The target is an SHSP domain-containing protein from Acidobacteriota.

Target sequence: MRTRIQAVVLPSEVGDFADEVHQVFLELGRTLGAEGLTAECSPAIDIYETDDAIEVVVDLPGVDRGAVRVIIKGDDVLVAGEKTARKARGESSFHLVERGYGRFARAVRLARPCDSHGARATLVDGELRVRLPKIADRRGRGVQIPIDAPPSSSHAH

Starting minibinder sequence: MLKVEIYKLESDDKNKRKFEIIIDGKEYYASSEKDNIIFKSEENGIKIIIDKDDHAIIIKNKDDIKL

In silico complex, binder last:
């Protein structure tokens, strides 16, 4: 006896994040495709640069903050999560479905090196906004670097 | 459009999960004792990851995959 396996199709851009995407989907829900909606969900993204940061803006209308994850790896930003259809409780049926539902994952490569530790994200009014500070431009600035002490002959403890 | 179907097969070894992968009518097989089973097809430009709960993620270079 063979059983059909449900699948989600993700864009190639997420290939290096496969394990992270898998973990996100496990954390968000135990039952993939439980609602039976398999429409592709591919949120639109803008990326823009200011003097001190790069901002990634993702359209996630109707997505709860707990249903999305942002992961930064090197110069890549992964946005992954799930958009569920909101239906009235009790009996209901769709007459038309044009909105994208289900699991999503998008990945973008940043054009500039950024400080991933300083990155912050907000989800407001259906817009996920990830702000990544750029690594500071050092042209025209002097930077004093530390001179390390040689290894101590008295080893601390 | 690339049509992909994935089926779980019966296995005599309860620690080894077996799957049939059908890509445009051509049959492929994957099995492993690992929690995550990875199938790659350079010919079709896809990578399939099947997790411990038998859910699949398909990553492709082409525009369309039909489930």
């Amino acid at each position: 006896m063979r059983t059909r396996i449900q699948a989600v199709v993700l864009p190639s851009e997420v290939g290096d994040f496969a394990d992270e995407v898998h973990q996100v989907f496990l954390e968000l829900g135990r039952t993939l495709g439980a609602e039976g909606l398999t429409a592709e969900c591919s949120p639109a993204i803008d990326i823009y640069e200011t003097d001190d940061a790069i901002e990634v803006v993702v359209d996630l209308p109707g997505v709860d903050r707990g249903a999305v994850r942002v992961i930064i790896k090197g110069d890549d930003v992964l946005v992954a999560g799930e958009k569920t259809a909101r239906k009235a409780r009790g009996e209901s049926s769709f007459h038309l479905v044009e909105r994208g539902y289900g699991r999503f994952a998008r990945a973008v490569r940043l054009a500039r090196p950024c400080d991933s530790h300083g990155a912050r994200a907000t989800l407001v009014d259906g817009e996920l906004r990830v702000r990544l500070p750029k690594i500071a431009d050092r042209r025209g600035r002097g930077v004093q670097i530390p001179i390390d002490a040689p290894p101590s002959s008295s080893h601390a403890h | 459009m690339l049509k992909v179907e994935i089926y779980k097969l019966e296995s005599d070894d309860k620690n080894k999960r077996k799957f049939e992968i059908i890509i445009d009518g051509k049959e492929y097989y994957a099995s492993s004792e690992k929690d995550n089973i990875i199938f790659k097809s350079e010919e079709n430009g896809i990578k399939i990851i099947i997790d411990k709960d038998d859910h699949a993620i398909i990553i492709k270079n082409k525009d369309d995959i039909k489930l």

All structures and substitution effects described here are computed, and none is measured by experiment.

## Mutant 1: position 51

For the mutant with D to V at position 51 of the binder, we expect binding on par with that of the template, the best design so far and at this stage the starting sequence. D51 lies in the binder's fifth strand and rests against H22 in the target's helix. Valine keeps this contact, which suggests that it does not depend on a negative charge. The substitution is not carried forward.

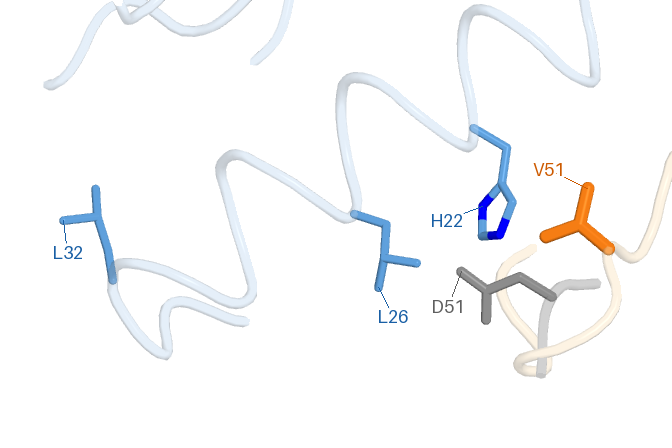
D to V at position 51 beside target H22, L26 and L32, with the old side chain in gray, the new one in orange and target residues in blue. In every panel, a dashed line is a polar contact in that particular model; the text follows the consensus of the predictions, so the two can differ.

## Mutant 2: positions 51 and 58

Against the template, D to H at position 51 with I to W at position 58 is predicted to bind more weakly. I58, in the binder's sixth strand, forms backbone hydrogen bonds with target V8 and L10 and lays its side chain against A7 and V9. The mutant cannot be placed reliably on the target, so its contacts are unknown. Tryptophan may be too bulky for the paired strands, although histidine beside target H22 could also contribute. Neither is kept.

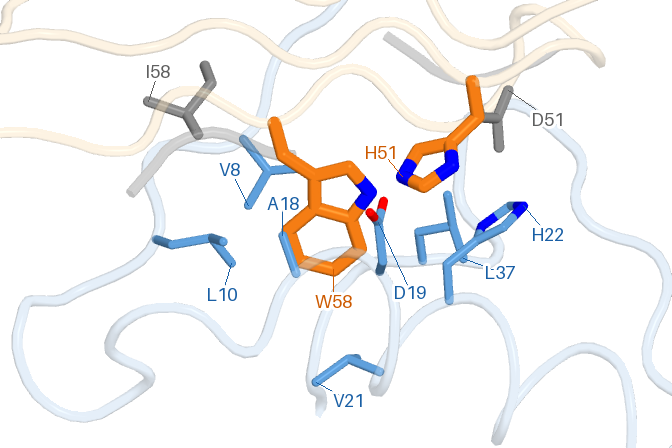
I to W at position 58 and D to H at position 51, with target residues including V8, L10 and H22.

## Mutant 3: positions 9 and 19

If L to A at position 9 and F to I at position 19 are made, the binder is expected to bind equally well. Shortening loop residue 9 removes its contact with target R2, and I19, in the second strand, only grazes target I5, against which phenylalanine sat. Binder D54 now meets I5. The lost contacts appear to be either minor or compensated, and the template is unchanged.

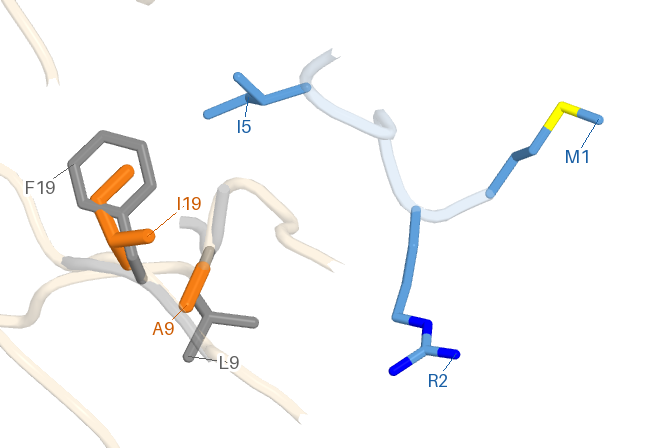
L to A at position 9 and F to I at position 19, with target M1, R2 and I5.

## Mutant 4: position 8

For K to H at position 8, the computed verdict is an equivalent binder. This first-strand residue forms a backbone hydrogen bond with target T3 and leans on I5. Histidine does both, as is reasonable where much of the interaction belongs to the main chain. Binder D54 again picks up a contact with target I5. The template retains lysine.

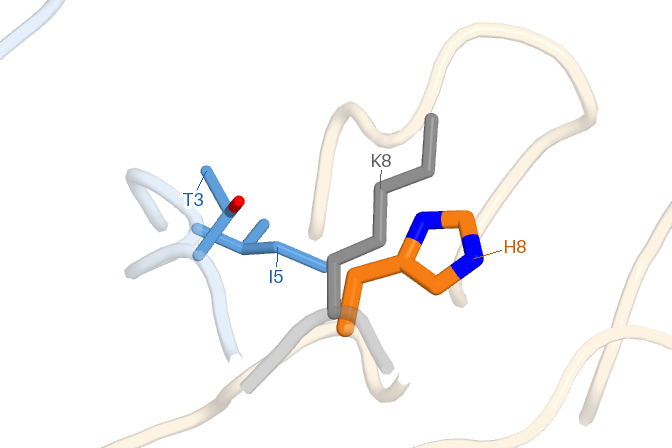
K to H at position 8, with target T3 and I5.

## Mutant 5: position 56

A to K at position 56 makes predicted binding far weaker. A56 sits in the sixth strand, where its backbone bonds to target Q6 and V8 and the residue fits against A7. With lysine, no dependable model of the complex emerges. A likely reading is that a long, charged side chain cannot be accommodated where the chains approach so closely. Alanine stays.

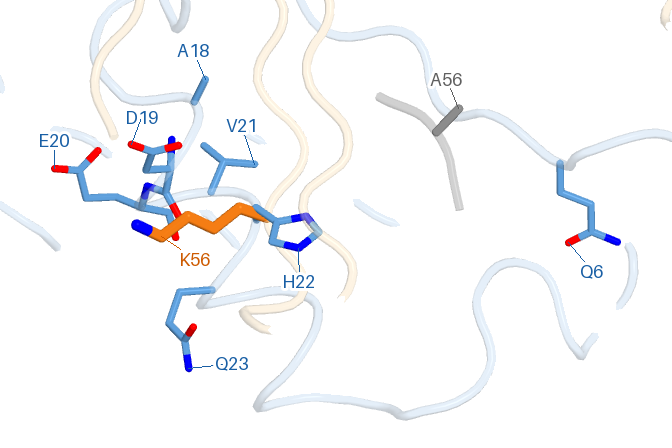
A to K at position 56, overlaid on the template's pose, with target residues including Q6, V21 and H22.

## Mutant 6: position 61

With N to Q at position 61, we expect binding to match the template's. Both amides only brush target S12 from a binder loop, so the extra methylene adds little. A salt bridge appears elsewhere, between binder E5 and target R4, without an evident overall benefit. The substitution is set aside.

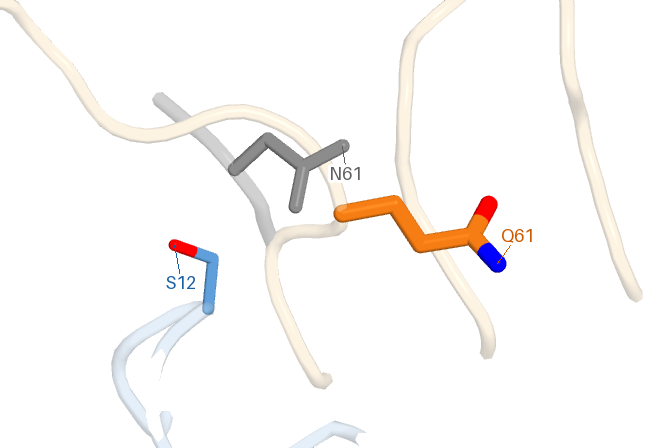
N to Q at position 61 near target S12, with the template laid onto the mutant's pose.

## Mutant 7: positions 10, 22 and 55

Compared with the template, the combination of E to M at position 10, I to V at position 22 and H to F at position 55 gives stronger modelled binding. H55, in the sixth strand, contacts target L32, whereas F55 nestles among Q6, A7, V8, F25 and R103. Its nonpolar ring thus reaches both the target's strand and its helix.

The other substitutions reduce contact: binder M10 only skims target M1, and V22 loses the faint contact of I22 with target R2. Phenylalanine is therefore the most plausible contributor, though it is not tested alone. All three substitutions enter the template.

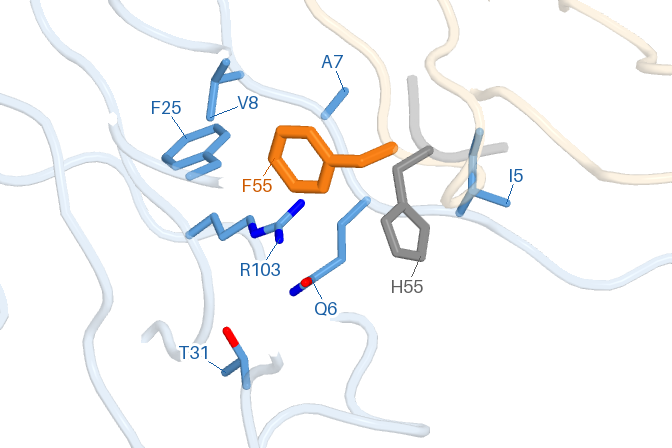
H to F at position 55, with target residues including Q6, A7, V8, F25 and R103.

## Mutant 8: positions 6, 56 and 66

If I to F at position 6, A to T at position 56 and K to R at position 66 are introduced, the binder is predicted to bind far worse. The mutant has no reliable docked arrangement. In the template, binder I6 pairs with and lies against target I5, A56 pairs with target Q6 and V8, and loop residue K66 makes no lasting contact. Enlarging either strand residue could disturb the pairing. A need for a small residue at position 56 would agree with mutant 5, but the effects cannot be separated. The template stands.

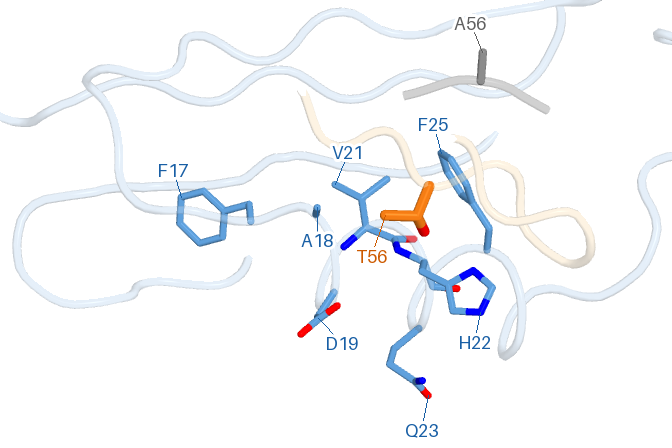
A to T at position 56, overlaid on the template's pose, with target residues including V21, H22 and F25.

## Mutant 9: positions 10 and 64

The mutant with M to E at position 10 and D to E at position 64 is computed to be an improved binder. Restoring glutamate at position 10 recovers the fuller contact with target M1, while loop residue 64 has no persistent partner in either model. These modest differences do not establish which substitution matters. Both are carried forward.

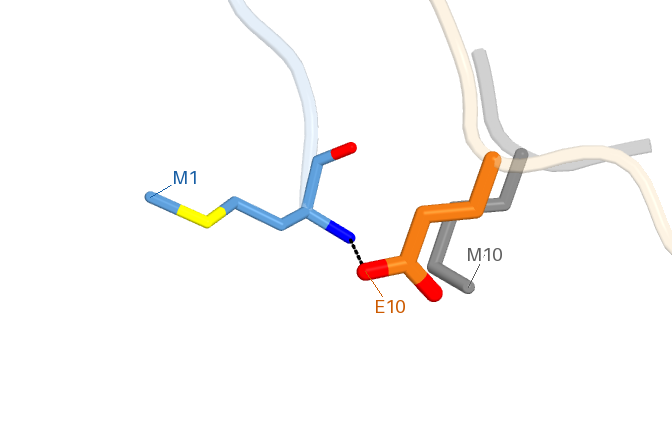
M to E at position 10, with target M1.

## Mutant 10: positions 7 and 53

Y to E at position 7 with D to P at position 53 makes expected binding much weaker. In the template, first-strand Y7 spreads across target R2, T3 and R4, and the backbone of loop residue D53 hydrogen-bonds to target R30. The mutant yields no trustworthy complex. Glutamate might seem suited to the arginines, but it gives up a broad aromatic surface, while proline constrains the loop and removes a backbone NH. Either could be responsible, and both are discarded.

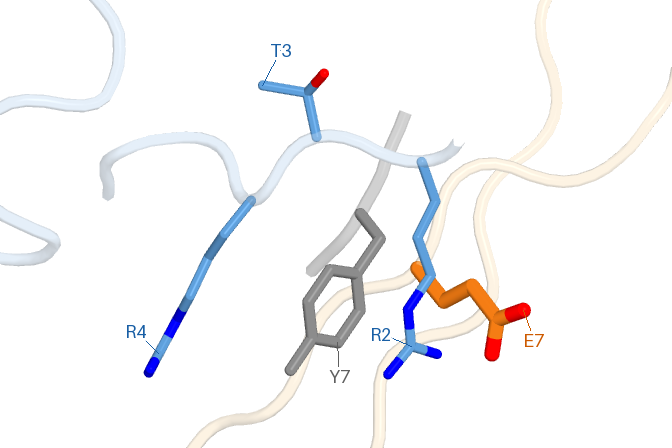
Y to E at position 7, overlaid on the template's pose, with target R2, T3 and R4.

## Mutant 11: positions 10 and 58

For E to D at position 10 with I to F at position 58, we expect binding far weaker than the template's. Binder D10 still contacts target M1 and adds a hydrogen bond to its backbone. F58 preserves the contacts with target A7 and V9 and the pairing with V8 and L10. The visible loss is next door, where binder I57 no longer reaches target V21. The larger ring may nudge the strand, but the contacts do not explain so large a decline. Neither substitution is retained.

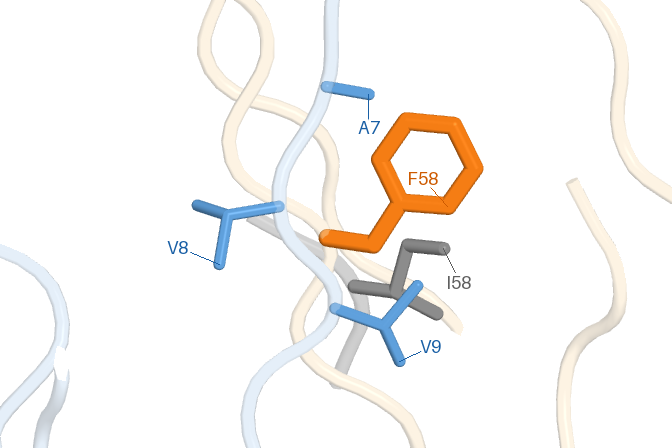
I to F at position 58, with target A7, V8 and V9.

## Mutant 12: position 60

Relative to the template, K to S at position 60 is predicted to bind more strongly. This sixth-strand residue keeps its main-chain pairing with target L10 and S12, and its backbone gains a further hydrogen bond to S12. Since the new bond comes from the backbone, the smaller side chain may help by letting the strand settle against the target. S60 joins the template.

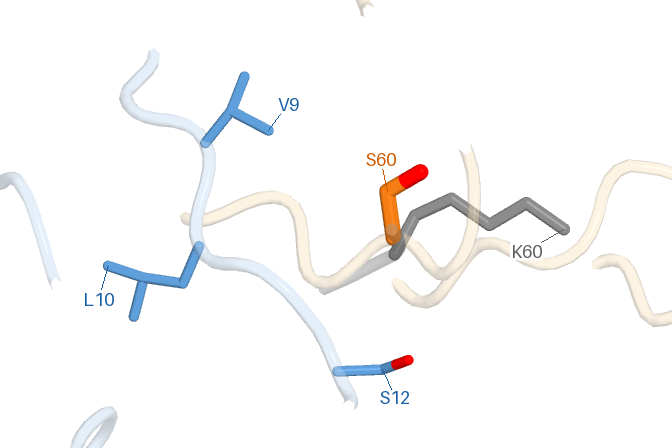
K to S at position 60, with target V9, L10 and S12.

## Mutant 13: positions 10, 49 and 55

If E to W at position 10, I to T at position 49 and F to Y at position 55 are combined, the binder is expected to bind worse. Y55 keeps most of phenylalanine's partners and hydrogen-bonds to the backbone of target R103, but loses R30. Binder W10 scarcely reaches target M1, and T49, in the fifth strand, gives up light contacts with A18 and H22 of the target helix. The added hydrogen bond apparently does not offset the other changes, and the template remains.

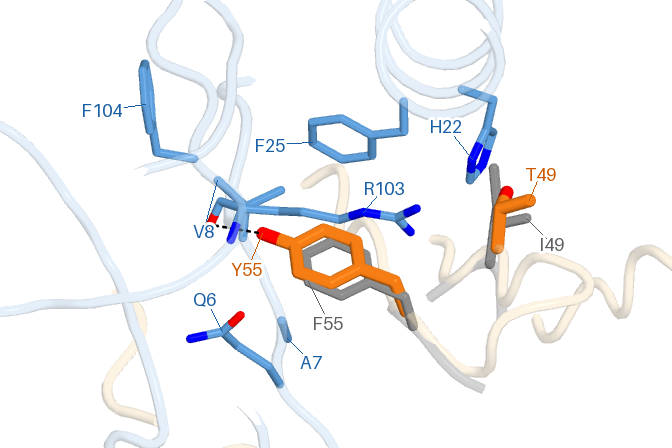
F to Y at position 55 and I to T at position 49, with target residues including V8, H22, F25 and R103.

## Mutant 14: positions 53, 54 and 55

For D to W at position 53, D to F at position 54 and F to L at position 55, the predicted verdict is a severely impaired binder. W53 finds target L26 but forfeits the salt bridge to R103 and the backbone hydrogen bond to R30. F54 rests on target I5, while L55 retains only Q6 and F25 of the ring's former partners.

The binder also shifts. Its K8 gains contact with target I5 as its I50 loses it, D51 parts from target R103, and S60 loses its added bond to target S12. New hydrophobic contacts seem a poor exchange for the aromatic ring and the acids around R103. None of these substitutions is adopted.

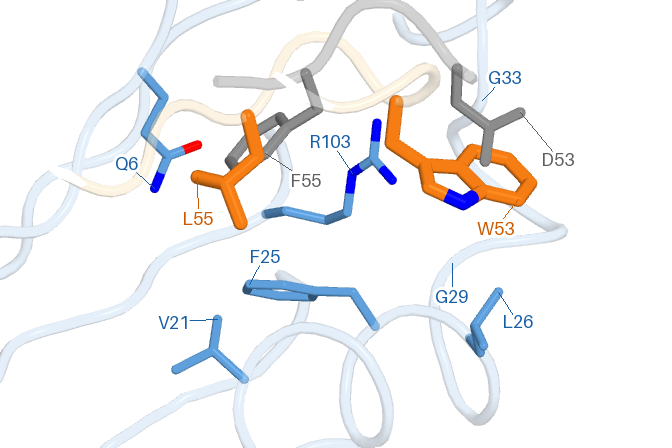
F to L at position 55 and D to W at position 53, with target residues including Q6, F25, L26 and R103.

## Mutant 15: position 52

K to L at position 52 makes modelled binding far weaker. Loop residue K52 has only a glancing contact with target L26, and the mutant cannot be positioned with confidence. So slight a contact does not explain the outcome, although the loop may need a polar residue here to hold its shape. Lysine is kept.

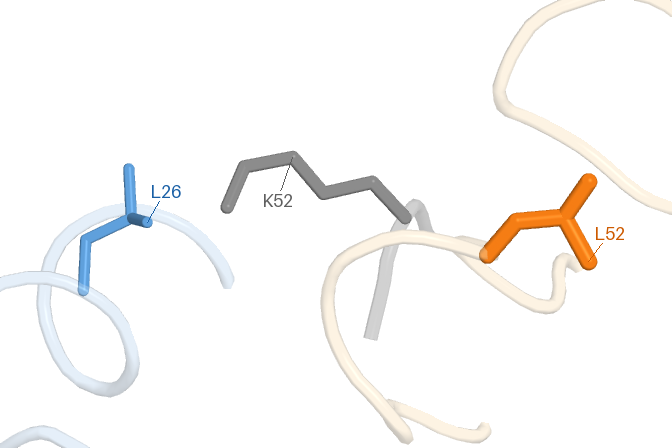
K to L at position 52, overlaid on the template's pose, with target L26.

## Mutant 16: position 59

For I to Q at position 59, we expect stronger binding than the template's. I59, in the sixth strand, simply lies against target S12. Glutamine contacts target L10 and D16 and hydrogen-bonds to the backbone of P11, G15, F17 and A18. Its amide can both donate and accept hydrogen bonds, which probably suits the loop leading into the target helix.

Elsewhere, binder N36 bonds to target H22, and binder K47 forms a salt bridge with D16 and touches A18. These gains appear to outweigh the lost contacts of binder I50 with target I5, and of binder I57 and S60 with target L10. The substitution is kept.

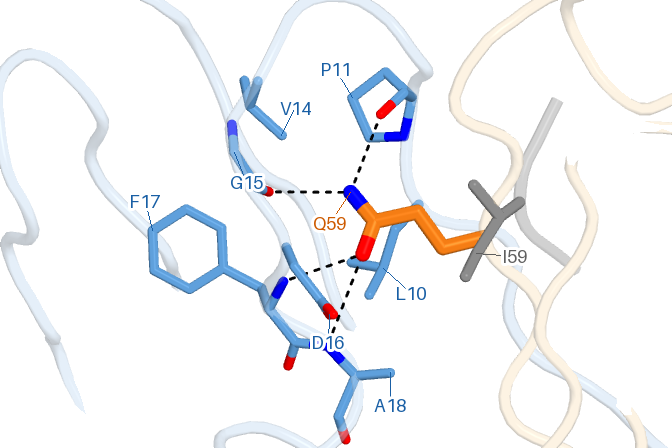
I to Q at position 59, with target residues including L10, P11, G15, D16, F17 and A18.

## The resulting design and the target's preferences

Mutant 16 is the best design overall: MLKVEIYKLESDDKNKRKFEIVIDGKEYYASSEKDNIIFKSEENGIKIIIDKDDFAIIQSNKDEIKL

It carries I to V at position 22, H to F at position 55, I to Q at position 59, K to S at position 60 and D to E at position 64. Its interface is modelled with confidence, and its predicted binding is far stronger than that of the starting design.

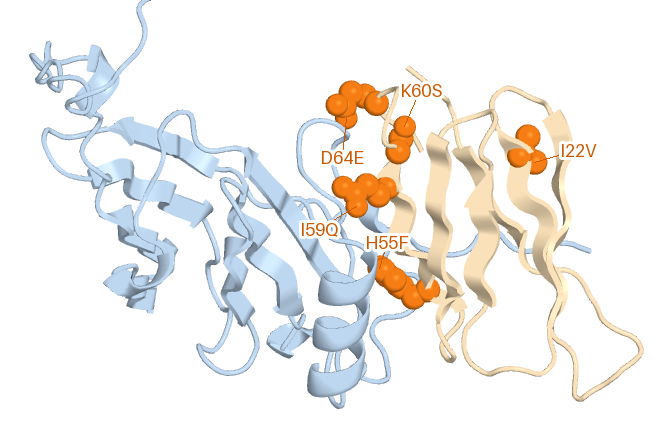
The whole final complex, with the target in pale blue, the binder in pale orange and side chains that differ from the start as orange spheres.

The predictions favor a binder that pairs backbone to backbone with the target's N-terminal segment, through binder I6 and K8 in the first strand and A56 and I58 in the sixth. Alongside these, binder Y7 covers target R2 to R4, and I57 supplies a nonpolar side chain to the helix. The preferred side chains are a small one at position 56, phenylalanine at 55 between the target's strand and helix, a hydrogen-bonding amide at 59 and serine at 60. Complementary charges complete the modelled interface: binder E20 meets target R2, binder D51 and D53 meet R103, and binder K47 meets D16 and D19.

Binder positions 8, 9, 19 and 61 tolerate the substitutions tried. The predictions most directly disfavor lysine at 56 and leucine at 52. With less certainty, because these changes occur only in combination, they also argue against an aromatic residue at 58, glutamate in place of Y7, and a wholly hydrophobic stretch from 53 to 55.